A lone tyrosine, next to an aspartate in a loop, marks this site on ClpS, the cyanobacterial adapter protein of the ATP-dependent Clp protease. Beside the loop, helices present methionines and valines among acidic and polar side chains. The binder is a nanobody, numbered sequentially along its chain rather than by an antibody scheme.

Target sequence: MSVETLERSSTVRKPAPRYRVLLHNDDYNSMEYVVQTLMQTVASLTQPQAVDIMMEAHTNGLALVITCAQEHAEFYCETLKNHGLISTMEPDE

Starting binder: EVQLVESGGGLVQPGGSLRLSCAASGVTFSNYEMGWFRQAPGKGREFVATHLVILGVERTNYADSVKGRFTISRDNAGNSVYLQMNSLRAEDTAVYYCLFDDLSGPRRRDDADYWGQGTQVTVSS

Co-folded model of the target and the binder:
């Protein structure tokens, strides 16, 4: 019996809240540095994905990095900020 | 010194095609963006297309007004970029400027300081 099967047994359980980690444009860090930092921070990103995120932030001012559980989002957001990038997080409603 | 040399402009009828070239010298081709802006009489400069390479990843970007009609490409060495312009329209008439930007250095709002002299494209019946 899986954990999911147990969750259907009349017990009301909510999935853990998910959060969007966002990257904002900045005018100081090189595009190469931004891509490298994204890949080092979020191991699931491929190099092409990190380039696309950087380009979207550059072009549109804001890009979605990843949607994940709150604890991971807090880690990613704080790590990006510690490396000099501009990052925020918000609930994925 | 960085030099950008455009070529390939000219007079063409609506529906025709032209291929623009931009050769760059005096630059390092590791992390860079090359591409095209255009300026029609009485208007500001308008983004057309770019080719970007970062950490070996290549990407292109196009203005909505040219998507599906224009194709940017580069040679194998990355020293030149080309703009294939198909299905040309009167509103494509402009001076087309090549640009080059080094993406490894600190960003500045004027990072596209390297501009060519421009090549005229005229679309007229």
């Amino acid at each position: 019996m899986s954990v999911e099967t147990l969750e259907r047994s009349s017990t009301v359980r909510k999935p853990a809240p998910r959060y969007r980690v966002l990257l904002h444009n900045d005018d100081y860090n090189s595009m190469e540095y931004v891509v490298q930092t994204l890949m080092q921070t979020v191991a699931s990103l491929t190099q092409p994905q990190a380039v696309d995120i950087m380009m979207e932030a550059h072009t549109n001012g804001l890009a979605l990095v990843i949607t994940c559980a709150q604890e991971h989002a807090e880690f990613y957001c704080e790590t990006l900020k510690n490396h000099g990038l501009i990052s925020t997080m918000e609930p994925d409603e | 010194e960085v030099q950008l040399v455009e070529s390939g402009g000219g007079l063409v009828q609506p529906g025709g095609s032209l291929r623009l070239s931009c050769a760059a010298s005096g630059v390092t081709f590791s992390n860079y963006e090359m591409g095209w802006f255009r300026q029609a009489p009485g208007k500001g400069r308008e983004f057309v297309a770019t080719h970007l390479v970062i950490l070996g990843v290549e990407r292109t970007n196009y203005a909505d007004s040219v998507k599906g009609r224009f194709t940017i490409s580069r040679d194998n060495a990355g020293n030149s970029v080309y703009l294939q312009m198909n299905s040309l329209r009167a509103e494509d008439t402009a001076v087309y400027y090549c640009l080059f930007d080094d993406l490894s250095g600190p960003r500045r709002r004027d990072d596209a300081d390297y501009w060519g002299q421009g090549t005229q494209v005229t679309v007229s019946s």

All structures and effects on binding described here are computed, not measured. At the start, the binder's CDR2 lies against the helices, while CDR3 reaches the target's Met31 and the loop around Tyr28. Each variant is built on and compared with the working design, the best so far, which changes only when swaps are said to be kept. Swapped residues are the binder's, and the residues they contact are the target's.

The first variant is p.Gly105Lys, at a CDR3 glycine that only grazes Ser30. There is reason to expect that it makes binding stronger, and it is kept. Lysine also just grazes Ser30, but the binder's Arg108 gains packing and a salt bridge with Asp27. Replacing a flexible glycine may steady the loop.

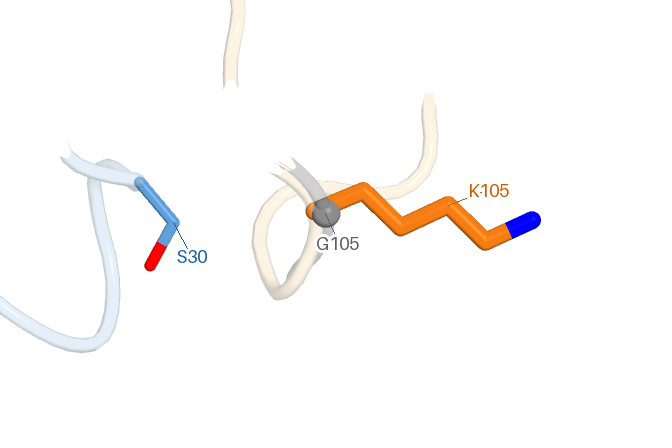
The site of p.Gly105Lys beside Ser30, with the old side chain gray, the new one orange and target residues blue. In every panel, a dashed line is a polar contact in that particular model; the description keeps to bonds found in a majority of the models.

In p.Pro106Gly + p.Arg108Glu, the proline lightly touches Tyr28 and Ser30, and the arginine pairs with Asp27. The model gives essentially unaltered binding. Glycine brushes the target loop and glutamate packs on Tyr28. The salt bridge seems dispensable, though the two swaps could offset each other.

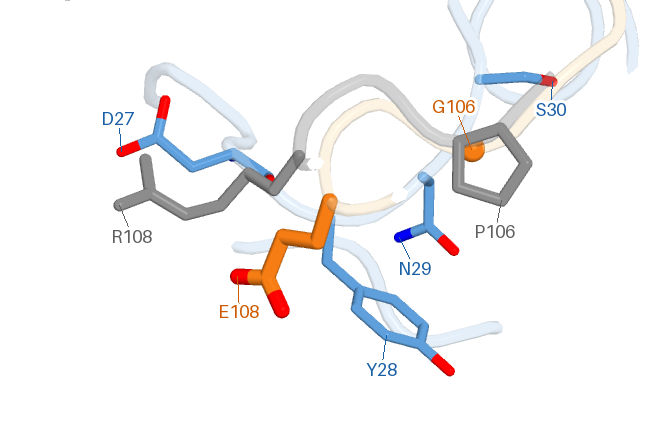
The swaps p.Pro106Gly + p.Arg108Glu, with target residues Asp27 to Ser30.

The pair p.Lys105Gln + p.Arg107Asn replaces the lysine near Ser30 and an arginine hydrogen-bonded to Asn25, His58 and the backbones of Asp26 and Tyr28. For predicted binding, it is neutral. Glutamine grazes Ser30, asparagine barely reaches Asp27, and the binder's Arg108 loses Asp27. The contacts do not explain why these losses cost so little.

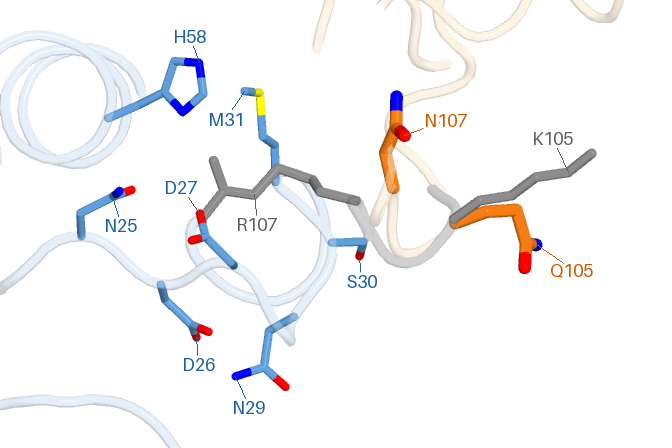
The swaps p.Lys105Gln + p.Arg107Asn, with target residues including Asn25, Asp27, Ser30 and His58.

With p.Arg108Gln, the arginine that packs and pairs with Asp27 changes alone. Modelled binding appears unaffected. Glutamine still packs on Asp27 and hydrogen-bonds to its backbone, so a positive charge seems unnecessary here.

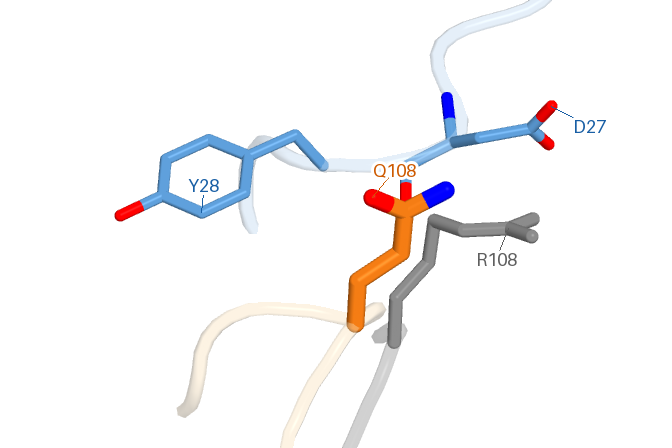
The swap p.Arg108Gln, with the target's Asp27 and Tyr28.

The swap p.Lys105Glu reverses the charge next to Ser30. The predicted consequence for complex formation is no real difference. Glutamate grazes Ser30 too, while the binder's Arg107 loses its bond to Asn25 and Arg108 lets go of Asp27. The earlier benefit at 105 probably comes from having a side chain, whatever its charge.

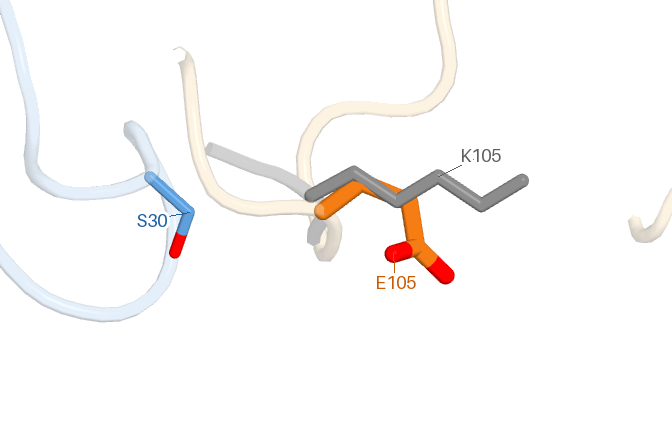
The swap p.Lys105Glu, with the target's Ser30.

In CDR2, p.Leu55Phe replaces a leucine that packs on Glu32, Val35 and Gln47 and bonds to Gln47 through its backbone. Relative to the working design, it makes the predicted interaction stronger, and it is kept. Phenylalanine packs on Glu32, Val35 and Gln36, without the backbone bond. Its broad ring plausibly covers more of the valine and the neighbouring side-chain carbons.

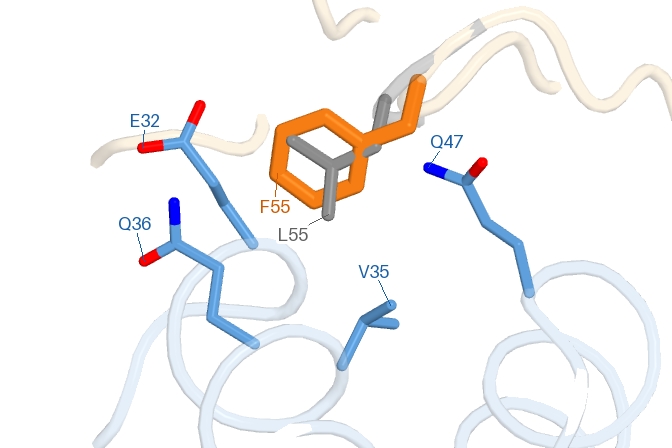
The swap p.Leu55Phe, with the target's Glu32, Val35, Gln36 and Gln47.

The variant p.Phe55Tyr + p.Arg107Asp alters that ring and the arginine, which now packs on Met31. There is reason to expect weaker binding. Tyrosine holds Glu32 and Val35 but loses Gln36, and aspartate sits close to the like-charged Asp27. Either lost packing or repulsion could be responsible.

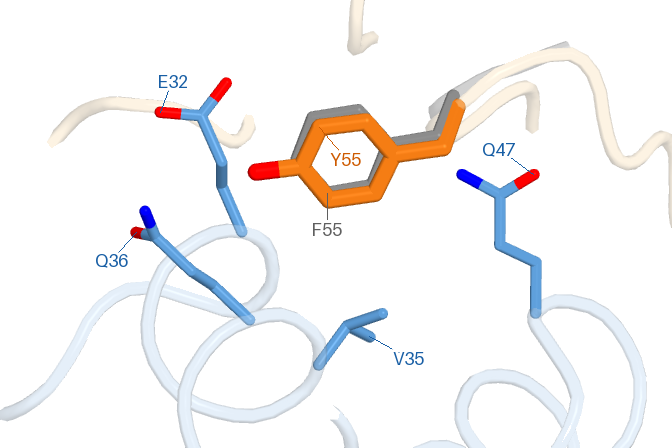
The p.Phe55Tyr swap, with the target's Glu32, Val35, Gln36 and Gln47.

In p.Phe29Ser + p.Arg108Tyr, the CDR1 phenylalanine has no stable target contact, and the arginine by now only skims Asp27. The model gives improved binding, and both swaps are kept. Tyrosine packs on Tyr28, serine makes no lasting contact, and the binder's Ile54 loses Glu32. Aromatic packing or an indirect effect of CDR1 may help, but this pair cannot separate them.

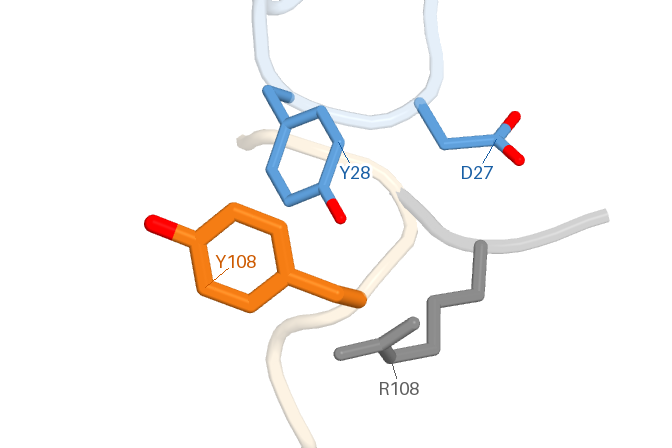
The p.Arg108Tyr swap, with the target's Asp27 and Tyr28.

The pair p.Pro106Trp + p.Arg107Lys replaces a proline now packed on Tyr28 and an arginine that packs and hydrogen-bonds with His58. For predicted binding, it is highly detrimental. Tryptophan packs on Asn29 instead, and lysine only brushes Asp27 and Tyr28. The bulky ring may distort the loop, or lysine may be unable to stand in at His58.

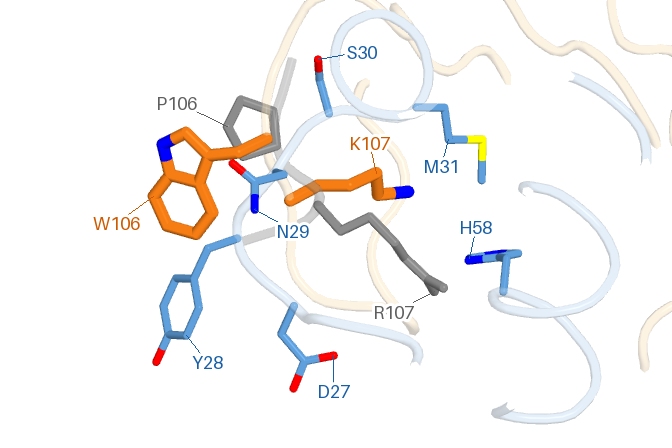
The swaps p.Pro106Trp + p.Arg107Lys, with target residues including Tyr28, Asn29 and His58.

With p.Ile54Trp + p.Arg59Lys, the changes fall on an isoleucine packed against Val35 and Val51 and an arginine that pairs with Asp52 and rests on Met55. Modelled binding appears greatly diminished. The binder has no reliable placement, so new contacts cannot be read. Tryptophan may be too large for the space by the valines, and lysine may pair less well with Asp52.

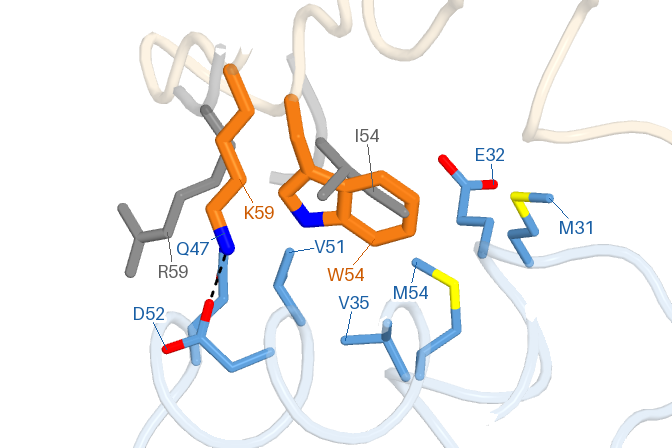
The swaps p.Ile54Trp + p.Arg59Lys, with target residues including Val35, Val51 and Asp52.

The variant p.Phe55Leu + p.Val57Leu changes the ring lying across Glu32, Val35, Gln36 and Gln47, and a valine against Gln47, Pro48 and Val51. The predicted consequence for complex formation is a large loss. The binder's Leu55 packs only on Val35 and regains the backbone bond to Gln47, while Leu57 retains the valine's partners. New CDR3 contacts with Asp27 do not compensate. Losing the ring fits the earlier result at 55, though the larger residue at 57 may contribute.

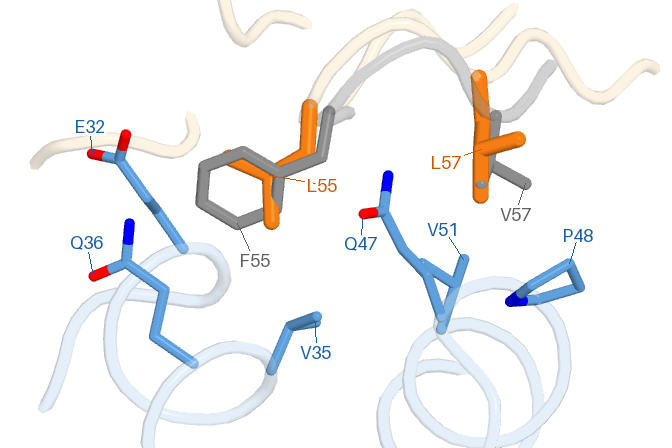
The swaps p.Phe55Leu + p.Val57Leu, with target residues including Val35, Gln47, Pro48 and Val51.

In p.Leu52Asp + p.Tyr108Arg, the leucine packs on Met55 and the tyrosine on Tyr28. Relative to the working design, the predicted interaction is far weaker. The model finds no dependable arrangement of the complex. Burying a carboxylate against methionine is the likelier cause, since earlier designs bind in the model with arginine at 108, but neither swap is isolated.

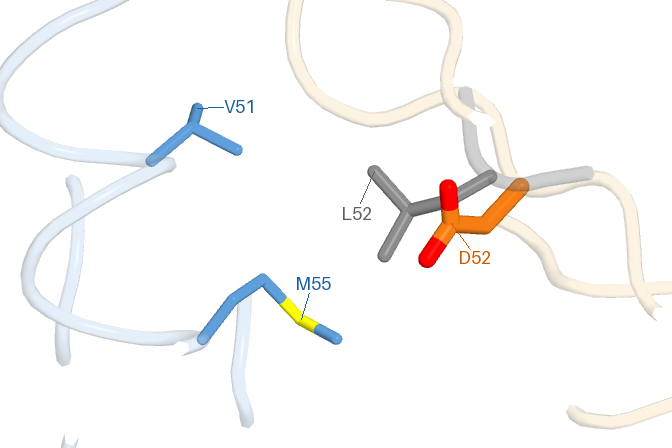
The p.Leu52Asp swap, with the target's Val51 and Met55.

The swap p.Tyr108Gln removes the ring that packs on Tyr28. There is reason to expect binding that is neither stronger nor weaker. Glutamine only skims Asp27 and Tyr28, while the binder's Arg107 gains a backbone bond to Tyr28 and Phe55 loses Gln47. The tyrosine pairing therefore seems to add little.

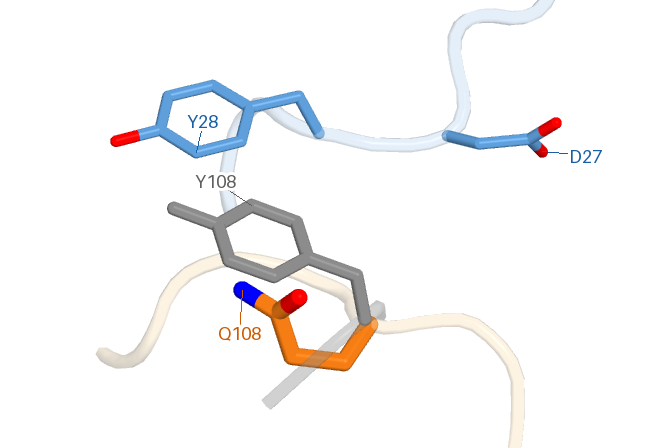
The swap p.Tyr108Gln, with the target's Asp27 and Tyr28.

With p.Arg59Trp, the arginine that pairs with Asp52 and packs on Met55 changes alone. The model gives severely impaired binding. Tryptophan still packs on Met55 but cannot form the salt bridge, and the binder's Pro106 loses Tyr28. This suggests that the charge pair matters and that packing cannot replace it.

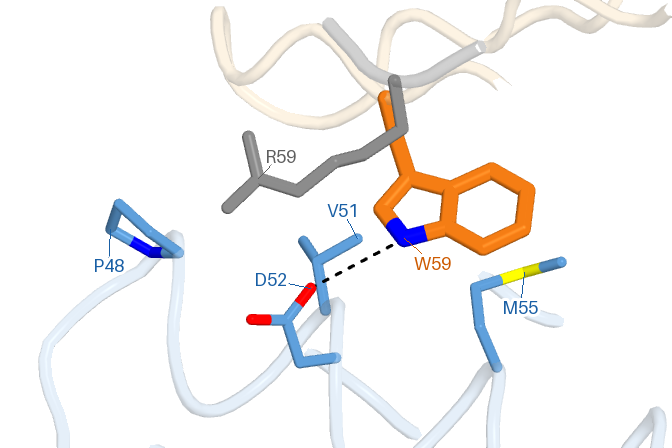
The swap p.Arg59Trp, with the target's Pro48, Val51, Asp52 and Met55.

The swap p.Tyr108Ser puts a small side chain in place of the ring against Tyr28. For predicted binding, it is neutral. Serine barely reaches Asp27 and Tyr28, the binder's Pro106 loses Tyr28, and its Leu103 loses a backbone bond to Met31. Position 108 looks permissive, which hints, without proof, that p.Phe29Ser contributes to the earlier paired gain.

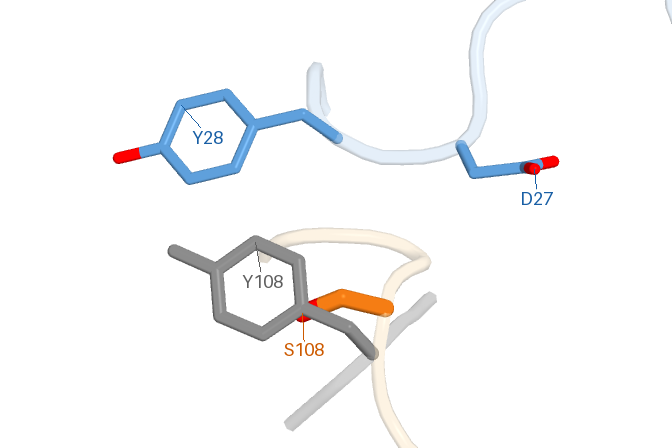
The swap p.Tyr108Ser, with the target's Asp27 and Tyr28.

In p.Arg107Leu, the outgoing arginine packs and hydrogen-bonds with His58. Modelled binding appears diminished. Leucine packs on Asp27 and bonds to Tyr28 through the backbone, but misses His58, and the binder's Pro106 loses Tyr28. A polar side chain may suit this spot better, since asparagine is tolerated in an earlier pair without reaching His58.

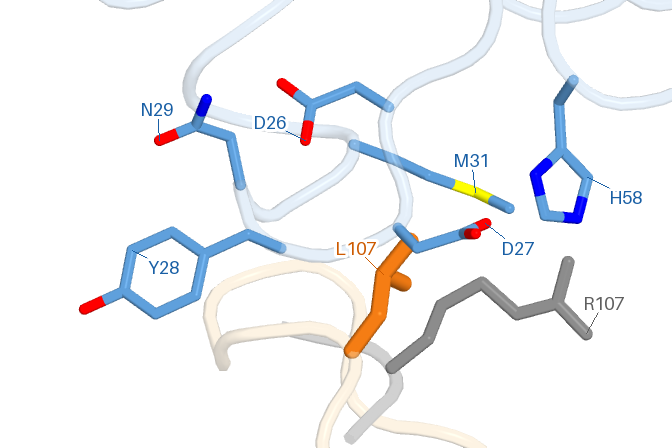
The swap p.Arg107Leu, with target residues including Asp27, Tyr28 and His58.

The pair p.Phe55Leu + p.Leu103Tyr replaces the CDR2 ring over Val35 and its neighbours, and a CDR3 leucine that packs on Met31 and makes backbone bonds to Met31 and Glu32. The predicted consequence for complex formation is a large loss. Tyrosine preserves those contacts and adds Met55, while the binder's Leu55 packs only on Glu32 and Val35, with a backbone bond to Gln47. The binder's Ile54 loses Val35 and its Arg107 stops packing on His58. Crowding at 103 may compound the loss of the ring.

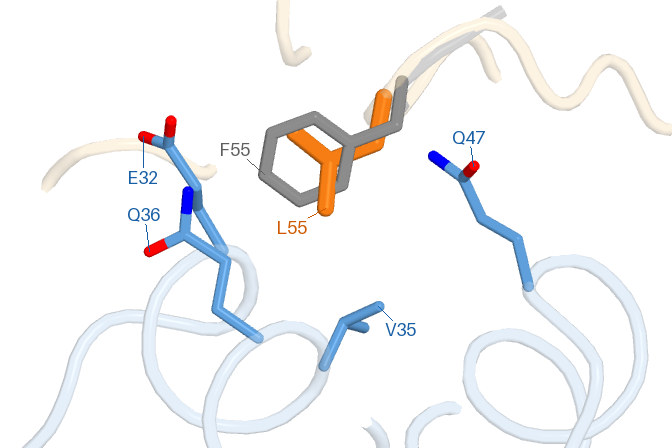
The p.Phe55Leu swap, with the target's Glu32, Val35, Gln36 and Gln47.

With p.Pro106Gln, the proline packed on Tyr28 changes alone. Relative to the working design, the predicted interaction is weaker. Glutamine both packs on and hydrogen-bonds to Tyr28, and its CDR3 neighbours gain packing on Asn29 and Asp27, so contacts do not explain the result. The turn may prefer proline or glycine, the latter tolerated in an earlier pair.

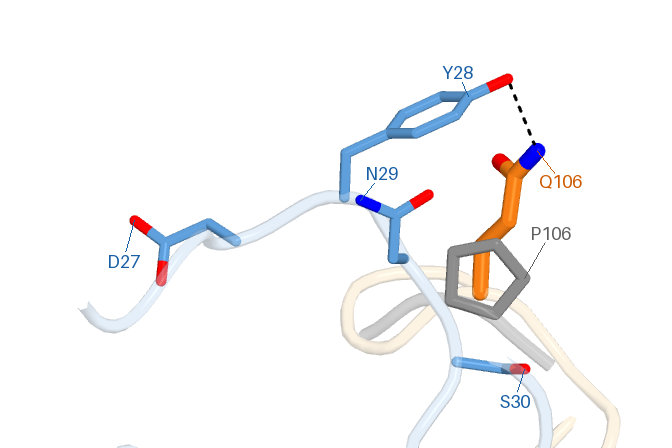
The swap p.Pro106Gln, with target residues Asp27 to Ser30.

The swap p.Phe55Gly deletes the side chain covering Glu32, Val35, Gln36 and Gln47. There is reason to expect weaker binding. Glycine only grazes Gln47, and the binder's Arg107 picks up Asp27. The uncovered helix surface is the likely cost, consistent with phenylalanine outperforming leucine.

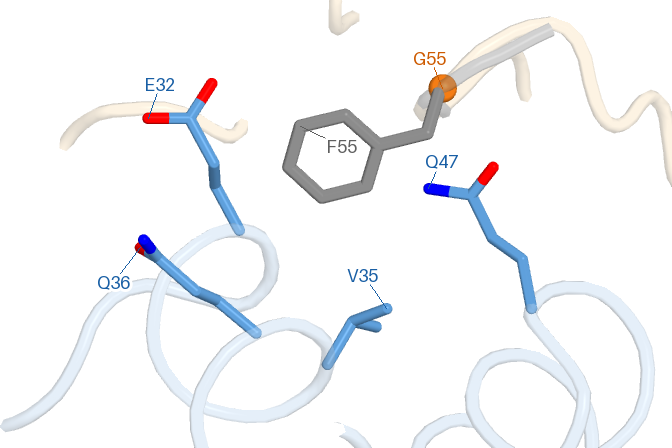
The swap p.Phe55Gly, with the target's Glu32, Val35, Gln36 and Gln47.

The best design overall carries p.Phe29Ser + p.Leu55Phe + p.Gly105Lys + p.Arg108Tyr. It is predicted to bind far better than the starting nanobody, with moderate confidence in the modelled interface.

Final binder: EVQLVESGGGLVQPGGSLRLSCAASGVTSSNYEMGWFRQAPGKGREFVATHLVIFGVERTNYADSVKGRFTISRDNAGNSVYLQMNSLRAEDTAVYYCLFDDLSKPRYRDDADYWGQGTQVTVSS

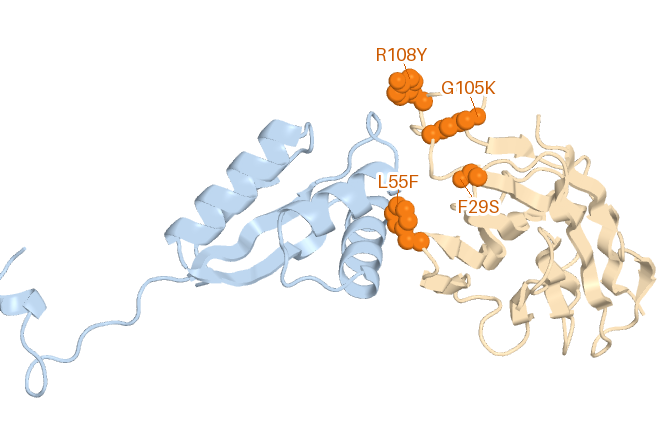
The whole final complex, with the target pale blue, the binder pale orange and side chains that differ from the start as orange spheres.

Against this target, the predictions favor a binder anchored on the helices through CDR2. The clearest preferences are phenylalanine at binder position 55, spread over the target's Val35 and its neighbours, and arginine at 59, paired with the target's Asp52. The binder's Leu52, Ile54, Val57 and Leu103 cover the target's methionines and valines. Charge at 52 and extra bulk at the other three accompany large predicted losses, though only in paired swaps.

In CDR3, the predictions favor proline at 106 against the target's Tyr28, a polar residue such as arginine at 107 near the target's His58, and a side chain rather than glycine at 105. Position 108 accepts varied residues, and the binder's Ser29 is worth retaining although its role is unresolved. They disfavor shrinking residue 55, trading the salt bridge at 59 for an aromatic ring, glutamine at 106, leucine at 107 and, less certainly, an acid at 107 beside the target's Asp27.